Client: The target is PqqD, the pyrroloquinoline quinone biosynthesis peptide chaperone from Actinomadura: MGDHPGRPGQGAGRAGLQVRRAVVAAGRGRARLRAEVNAAEWRPRIRRGIVLRWDGVRESDILLMPERVVVLNPQAGQILRLCDGTRTAADISTILAERFPNAPVATEVPTFLRRIQDQGWFA

My starting minibinder is: MSAAARRLLEADFSRGPGAIEYELRRSASGPHAPPRVISRLPDDPEPPAMSLEEFEELMAEYRRRLQ

The predicted pose of the binder on its target:
């Protein structure tokens, strides 16, 4: 019966989320949301109060919100059109990596999705 | 997708945060002022112009779609 690695030897006087476990408990609200959401299980979906549409005048996708219009760059539009709740974050990355093999999709798509989640624009 | 559109999209991915290009909001200067532009990146090109009439039509579309 080996020692229990989950009990650090210097854990005297700690609740389970002490400073020494800050790396594990660095699940601050936003980080916890991202860290606990499995890319194979998370299905990002644009919030119901936000409308995504194509704007022919600006040749860009745009988001419509209360008293706001957000003009998207092309990569943001490509990603957000896949965020209808039917695809996992992993699926979205796979689709875009196949479409754009010379783009750094593996790092940029998850970063973008987390940014939109932090904005509160996903359901 | 055309080769030009693909090259543009791949270049945008390489520029980093490739998120929101620009945001337009109703001006605090009054109901007749053109919409106020908020750039998310200081070095971005000038955002597309949008007249108050265009902005109001988009807001009307927004309200209709939420009904």
């Amino acid at each position: 019966m080996g020692d229990h690695p989950g009990r650090p030897g210097q854990g005297a006087g700690r609740a389970g989320l002490q400073v020494r476990r800050a790396v594990v408990a660095a699940g601050r609200g936003r980080a916890r949301l991202r860290a606990e959401v499995n890319a194979a299980e998370w299905r990002p979906r644009i919030r119901r109060g936000i409308v995504l549409r194509w704007d022919g005048v600006r040749e860009s996708d745009i988001l419509l919100m209360p008293e706001r219009v957000v003009v998207l760059n092309p990569q943001a539009g490509q990603i957000l059109r896949l965020c209808d709740g039917t695809r996992t974050a992993a699926d979205i990355s796979t689709i875009l990596a196949e479409r754009f093999p010379n783009a750094p999709v593996a790092t940029e798509v998850p970063t973008f999705l987390r940014r939109i989640q932090d904005q509160g624009w996903f359901a | 997708m055309s080769a030009a559109a693909r090259r543009l999209l791949e270049a945008d991915f390489s520029r980093g945060p490739g998120a929101i290009e620009y945001e337009l909001r109703r001006s605090a200067s009054g109901p007749h002022a053109p919409p106020r532009v908020i750039s998310r990146l200081p070095d971005d090109p000038e955002p597309p112009a949008m007249s108050l009439e265009e902005f109001e039509e988009l807001m009307a579309e927004y309200r209709r779609r939420l009904q």

How does it sit?

Consultant: Every structure and outcome here is computed, not measured. The binder's first strand pairs with target residues E67 to V71. Its first helix rests L9 and F13 near target Q75, and its second lays L58 and Y62 around target L64.

Client: Each trial modifies the working design, the best so far. Explain what G to N at position 16, Y to V at 22, R to L at 40 and Y to S at 62 do to binding.

Consultant: They greatly impair predicted binding, and no reliable pose emerges. Serine probably cannot replace Y62's ring against target V51, L64, M65 and P66, though the other substitutions may contribute.

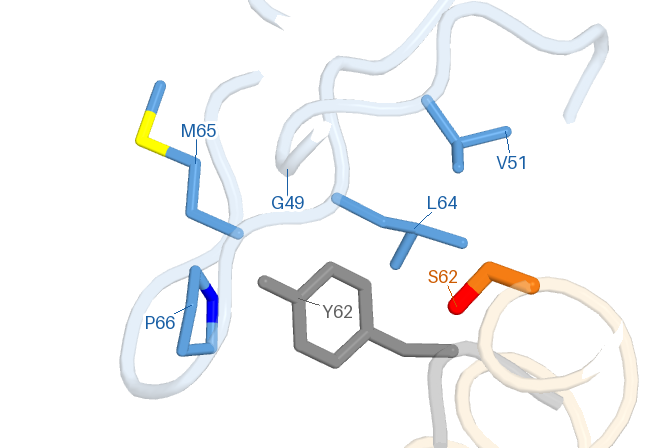
Y to S at position 62 near target V51 and L64, with the old side chain gray, the new orange and target residues blue. Only one of the repeated predictions is pictured each time, with dashes for its possible hydrogen bonds; the text follows the consensus of the predictions, so the two can differ.

Client: Which way does affinity shift with P to A at position 17, R to Q at 40, F to Y at 55 and Y to F at 62?

Consultant: Downward, by prediction. F62 keeps the packing but lacks the hydroxyl that bonds to target G49's backbone, and binder R26 loses its salt bridge to target E67. These losses may outweigh A17's new contacts.

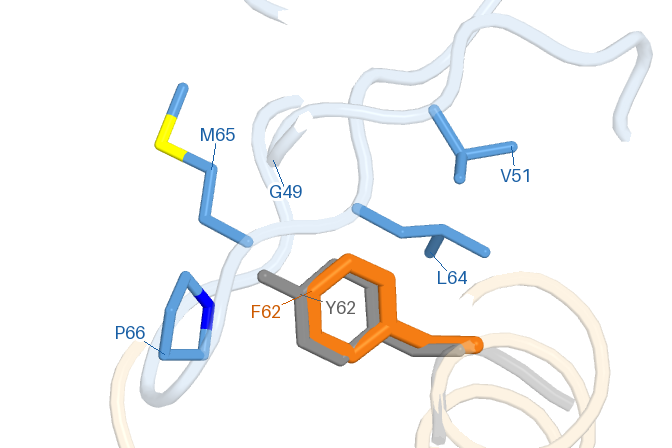
Y to F at position 62, with target G49 and L64.

Client: Verdict on R to Y at position 6, E to M at 23, R to L at 40 and L to T at 66?

Consultant: Predicted neutral. The pose shifts, M23 trades a salt bridge with target R68 for packing against it, and T66 leaves target G49.

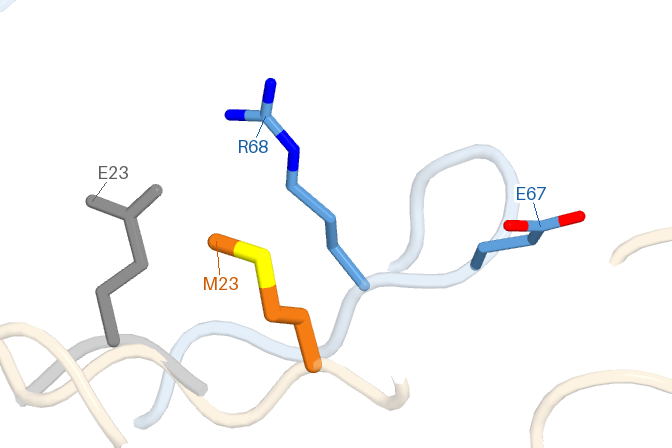
E to M at position 23, with target E67 and R68.

Client: With M to T at position 1 and E to L at 10, does it hold on as well?

Consultant: Yes, about as well, as modelled. Both positions lose touch with target F100, suggesting those contacts are dispensable in this design.

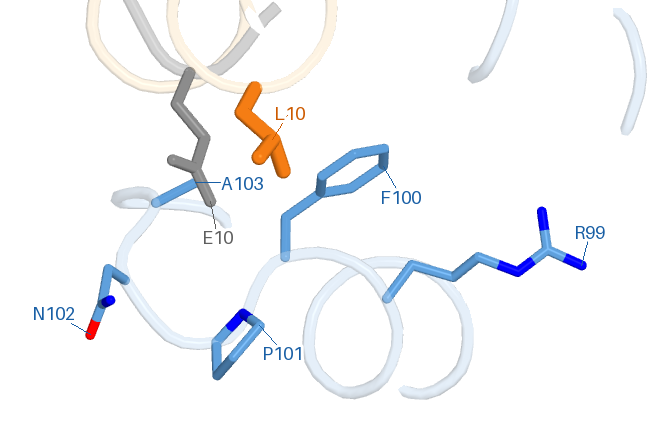
E to L at position 10, with target F100, N102 and A103.

Client: What do R to T at position 6, Y to N at 22, A to H at 49 and E to D at 54 do?

Consultant: They impair predicted binding. N22 retains backbone pairing with target V71, and D54 the salt bridge to target R58. Binder M1 and E10 lose contacts, but the cause is unclear.

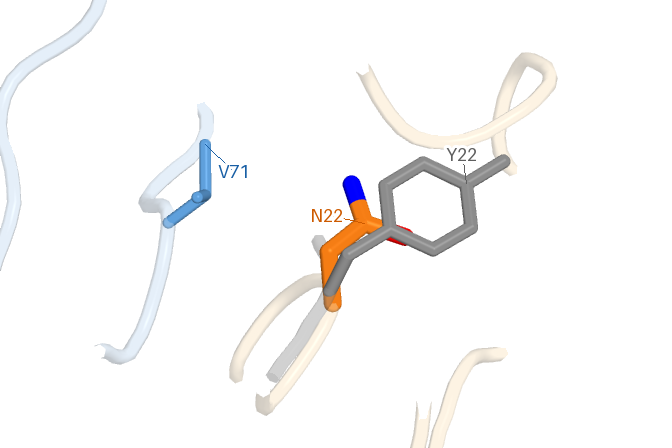
Y to N at position 22, with target V71.

Client: Where does affinity go with E to R at position 10, D to E at 12, F to W at 55 and R to H at 65?

Consultant: Neither way, by prediction. W55 still covers target E67 and V69 and adds R68, while binder R10 leaves the target's F100 loop.

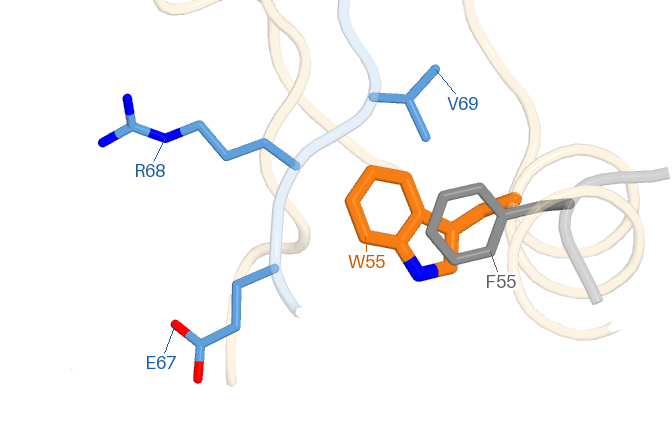
F to W at position 55, with target E67, R68 and V69.

Client: Verdict on I to V at position 20 and E to Q at 61?

Consultant: Neutral, as modelled. V20 gives up packing against target V70 and W121 but pairs with V71's backbone. Binder Q61 replaces a salt bridge to target R53 with a hydrogen bond.

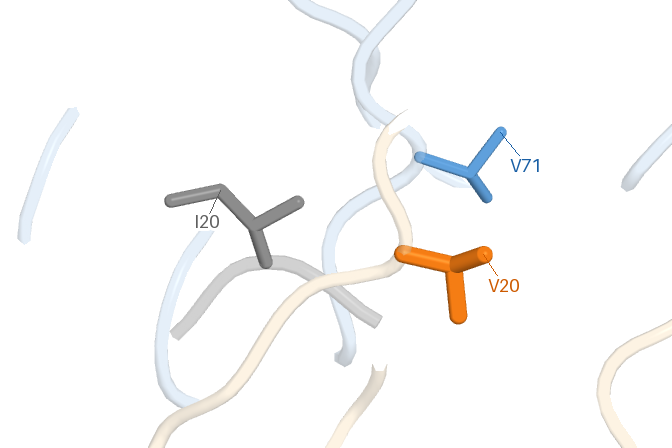
I to V at position 20, with target V71.

Client: Does it hold as well with L to M at position 9 and A to L at 19?

Consultant: Yes, predicted binding is similar. M9 loses most of leucine's packing around target P74, perhaps offset by L19 reaching target V70 and W121.

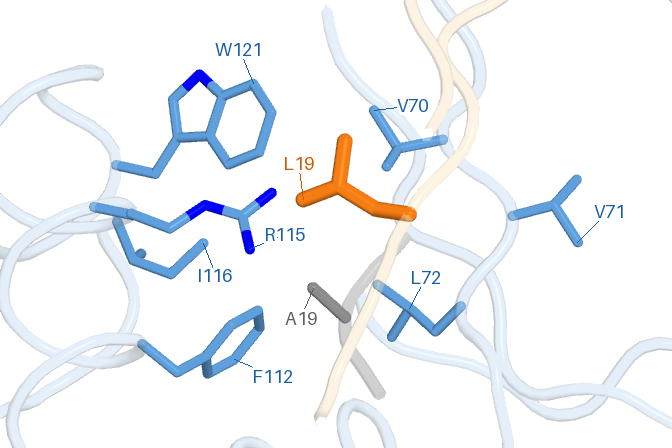
A to L at position 19, with target V70 and W121.

Client: Explain the effect of D to A at position 12 and E to R at 23.

Consultant: They enhance predicted binding, and both enter the working design. A12 keeps its backbone bond to target Q75. Surprisingly, R23 replaces a salt bridge with a like charge beside target R68. The pose shifts and binder E21 settles against that arginine, which may compensate, but the contacts do not clearly explain the gain.

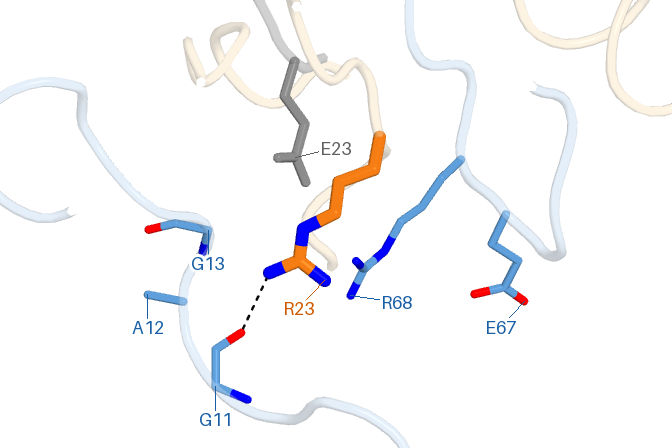
E to R at position 23, with target E67 and R68.

Client: Predict the shift for R to V at position 23, R to K at 25, R to L at 40 and R to I at 65.

Consultant: Downward; affinity is expected to drop. V23 removes one positive charge beside target R68, but K25 brings another. The pose moves, costing binder G16 its bond to target N73.

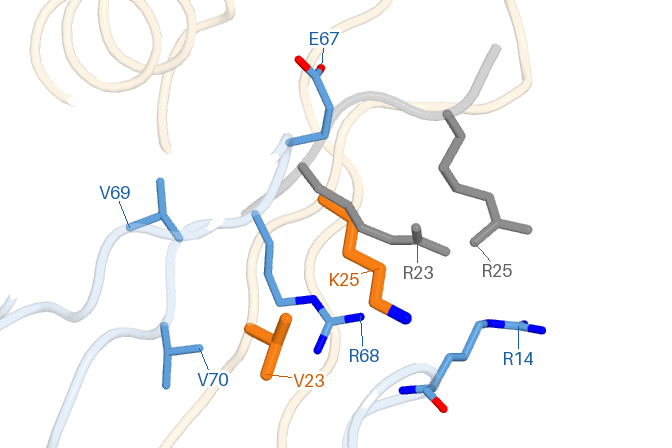
R to V at position 23 and R to K at 25, with target R68 and V70.

Client: Verdict on S to G at position 14, P to F at 17, S to A at 39 and M to L at 50?

Consultant: Predicted beneficial; all are carried forward. F17 touches fewer residues than proline but sets an aromatic ring against target A76 and F112. Binder position 50 moves from target R58 to nonpolar V69. Either hydrophobic match could help.

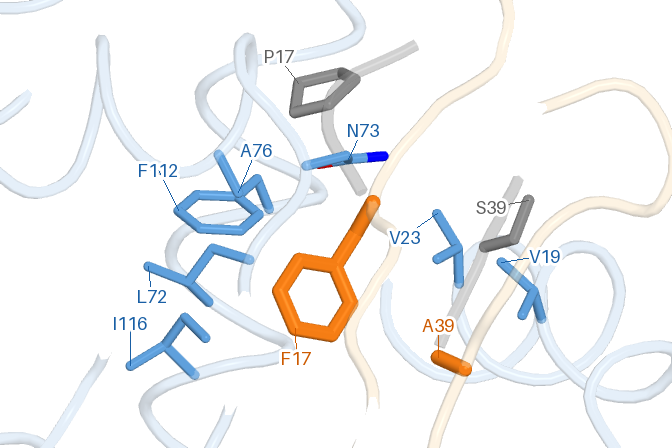
P to F at position 17 and S to A at 39, with target V19, A76 and F112.

Client: With P to E at position 34 and L to I at 66, does it hold as well?

Consultant: Yes, and even better by prediction, so both stay. I66 rests against target G49, which leucine only grazed, while E34 makes no lasting contact. Binder F13 and F17 also reach target Q78 and R115 respectively, so the benefit may be partly indirect.

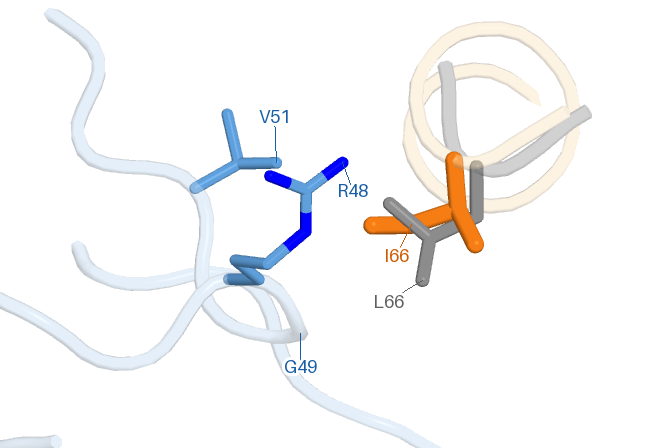
L to I at position 66, with target R48, G49 and V51.

Client: What do F to Q at position 13 and E to L at 61 do?

Consultant: They impair modelled binding. Polar Q13 abandons the hydrophobic patch of target I79, L96 and F100, and binder L61 cannot form the salt bridge to target R53. Either loss could matter, and the pose also shifts.

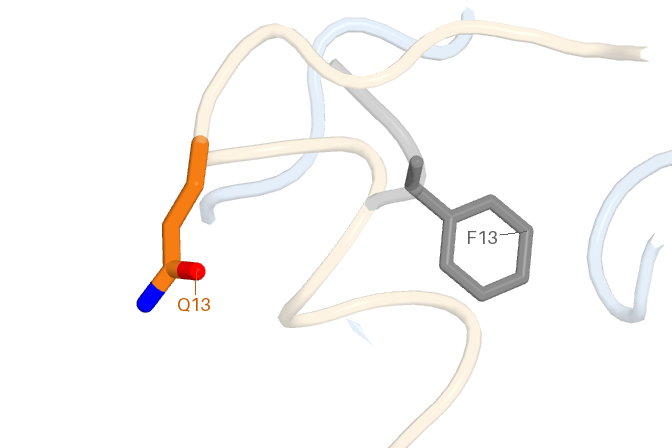
F to Q at position 13, with no target residue near enough to draw.

Client: Which way does affinity move with E to A at position 10 and P to Q at 48?

Consultant: Sharply downward, by prediction, with no dependable pose to explain it. E10 had bonded to target N102's backbone, and P48 lay against target R58. Earlier designs tolerate substitutions at position 10, so losing proline's rigidity is a suspect, though unproven.

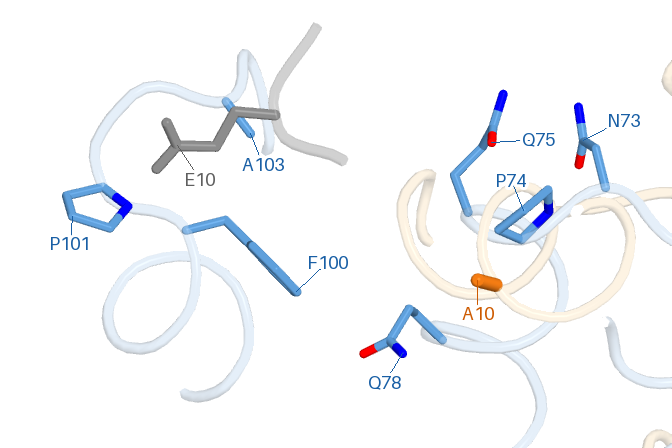
E to A at position 10, overlaid on the earlier pose, with target F100 and A103.

Client: Verdict on M to L at position 1, F to L at 13, R to V at 23 and R to S at 65?

Consultant: Predicted strongly detrimental. L13 is hydrophobic but no longer reaches target Q78, I79 or L96, suggesting size matters. Binder S65 only brushes target V51, and binder I38 leaves target V70, so blame may be shared.

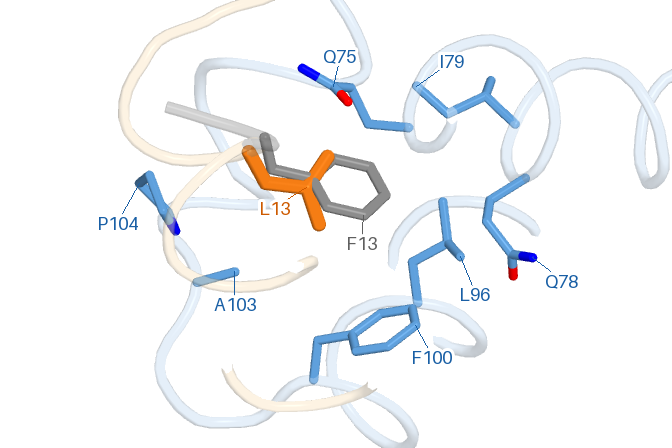
F to L at position 13, with target I79, L96 and F100.

Client: Does it hold as well with F to E at position 17 and L to Y at 58?

Consultant: No, far less well, as modelled. E17 loses the ring's contacts with target A76, F112, R115 and I116, a largely nonpolar patch that probably disfavors a carboxylate. Binder Y58 adds hydrogen bonds to target D55 and R58, but its own effect is unclear.

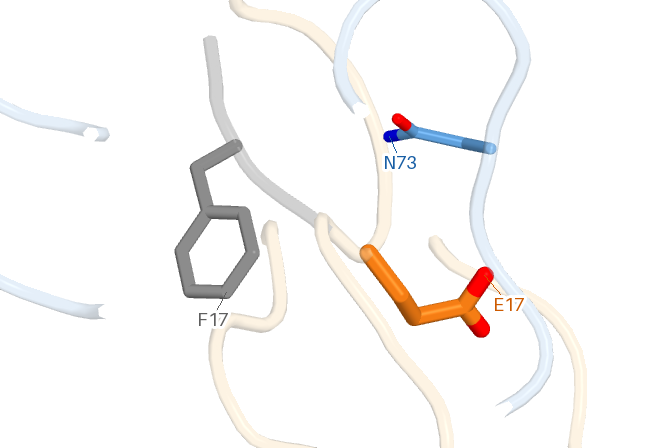
F to E at position 17, with target N73.

Client: Which design comes out best?

Consultant: The one carrying A12, G14, F17, R23, E34, A39, L50 and I66. It is predicted to bind far better than the start, with a confidently modelled interface: MSAAARRLLEAAFGRGFGAIEYRLRRSASGPHAEPRVIARLPDDPEPPALSLEEFEELMAEYRRRIQ

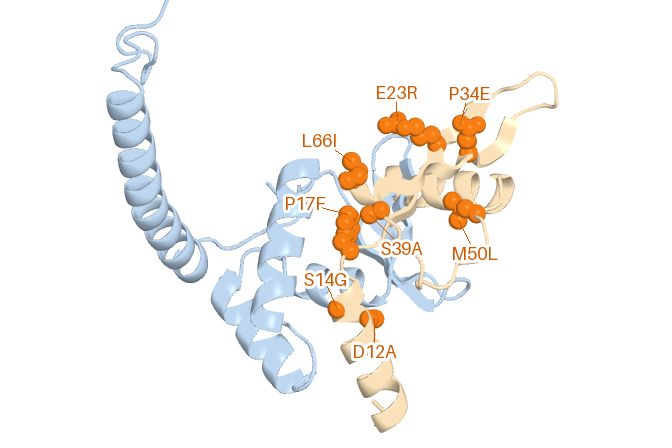
The final complex, with the target pale blue, the binder pale orange and side chains differing from the start as orange spheres.

Client: What does this target want from a binder?

Consultant: The predictions favor a strand whose positions 20 and 22 pair with the backbone of target V71 and V69, flanked by hydrophobic packing. On one side, they favor phenylalanine at 13 against target I79, L96 and F100, and at 17 against target F112. On the other, they favor nonpolar residues at 50, 55 and 58 around target V69, with tyrosine at 62 and isoleucine at 66 beside target G49. Glutamates at 21, 54 and 61 complement target R68, R58 and R53, although glutamine seems tolerated at 61.

They disfavor smaller or polar residues at 13, negative charge at 17, and losing Y62's hydroxyl or proline at 48. Each preference is an inference, because the substitutions always come in groups.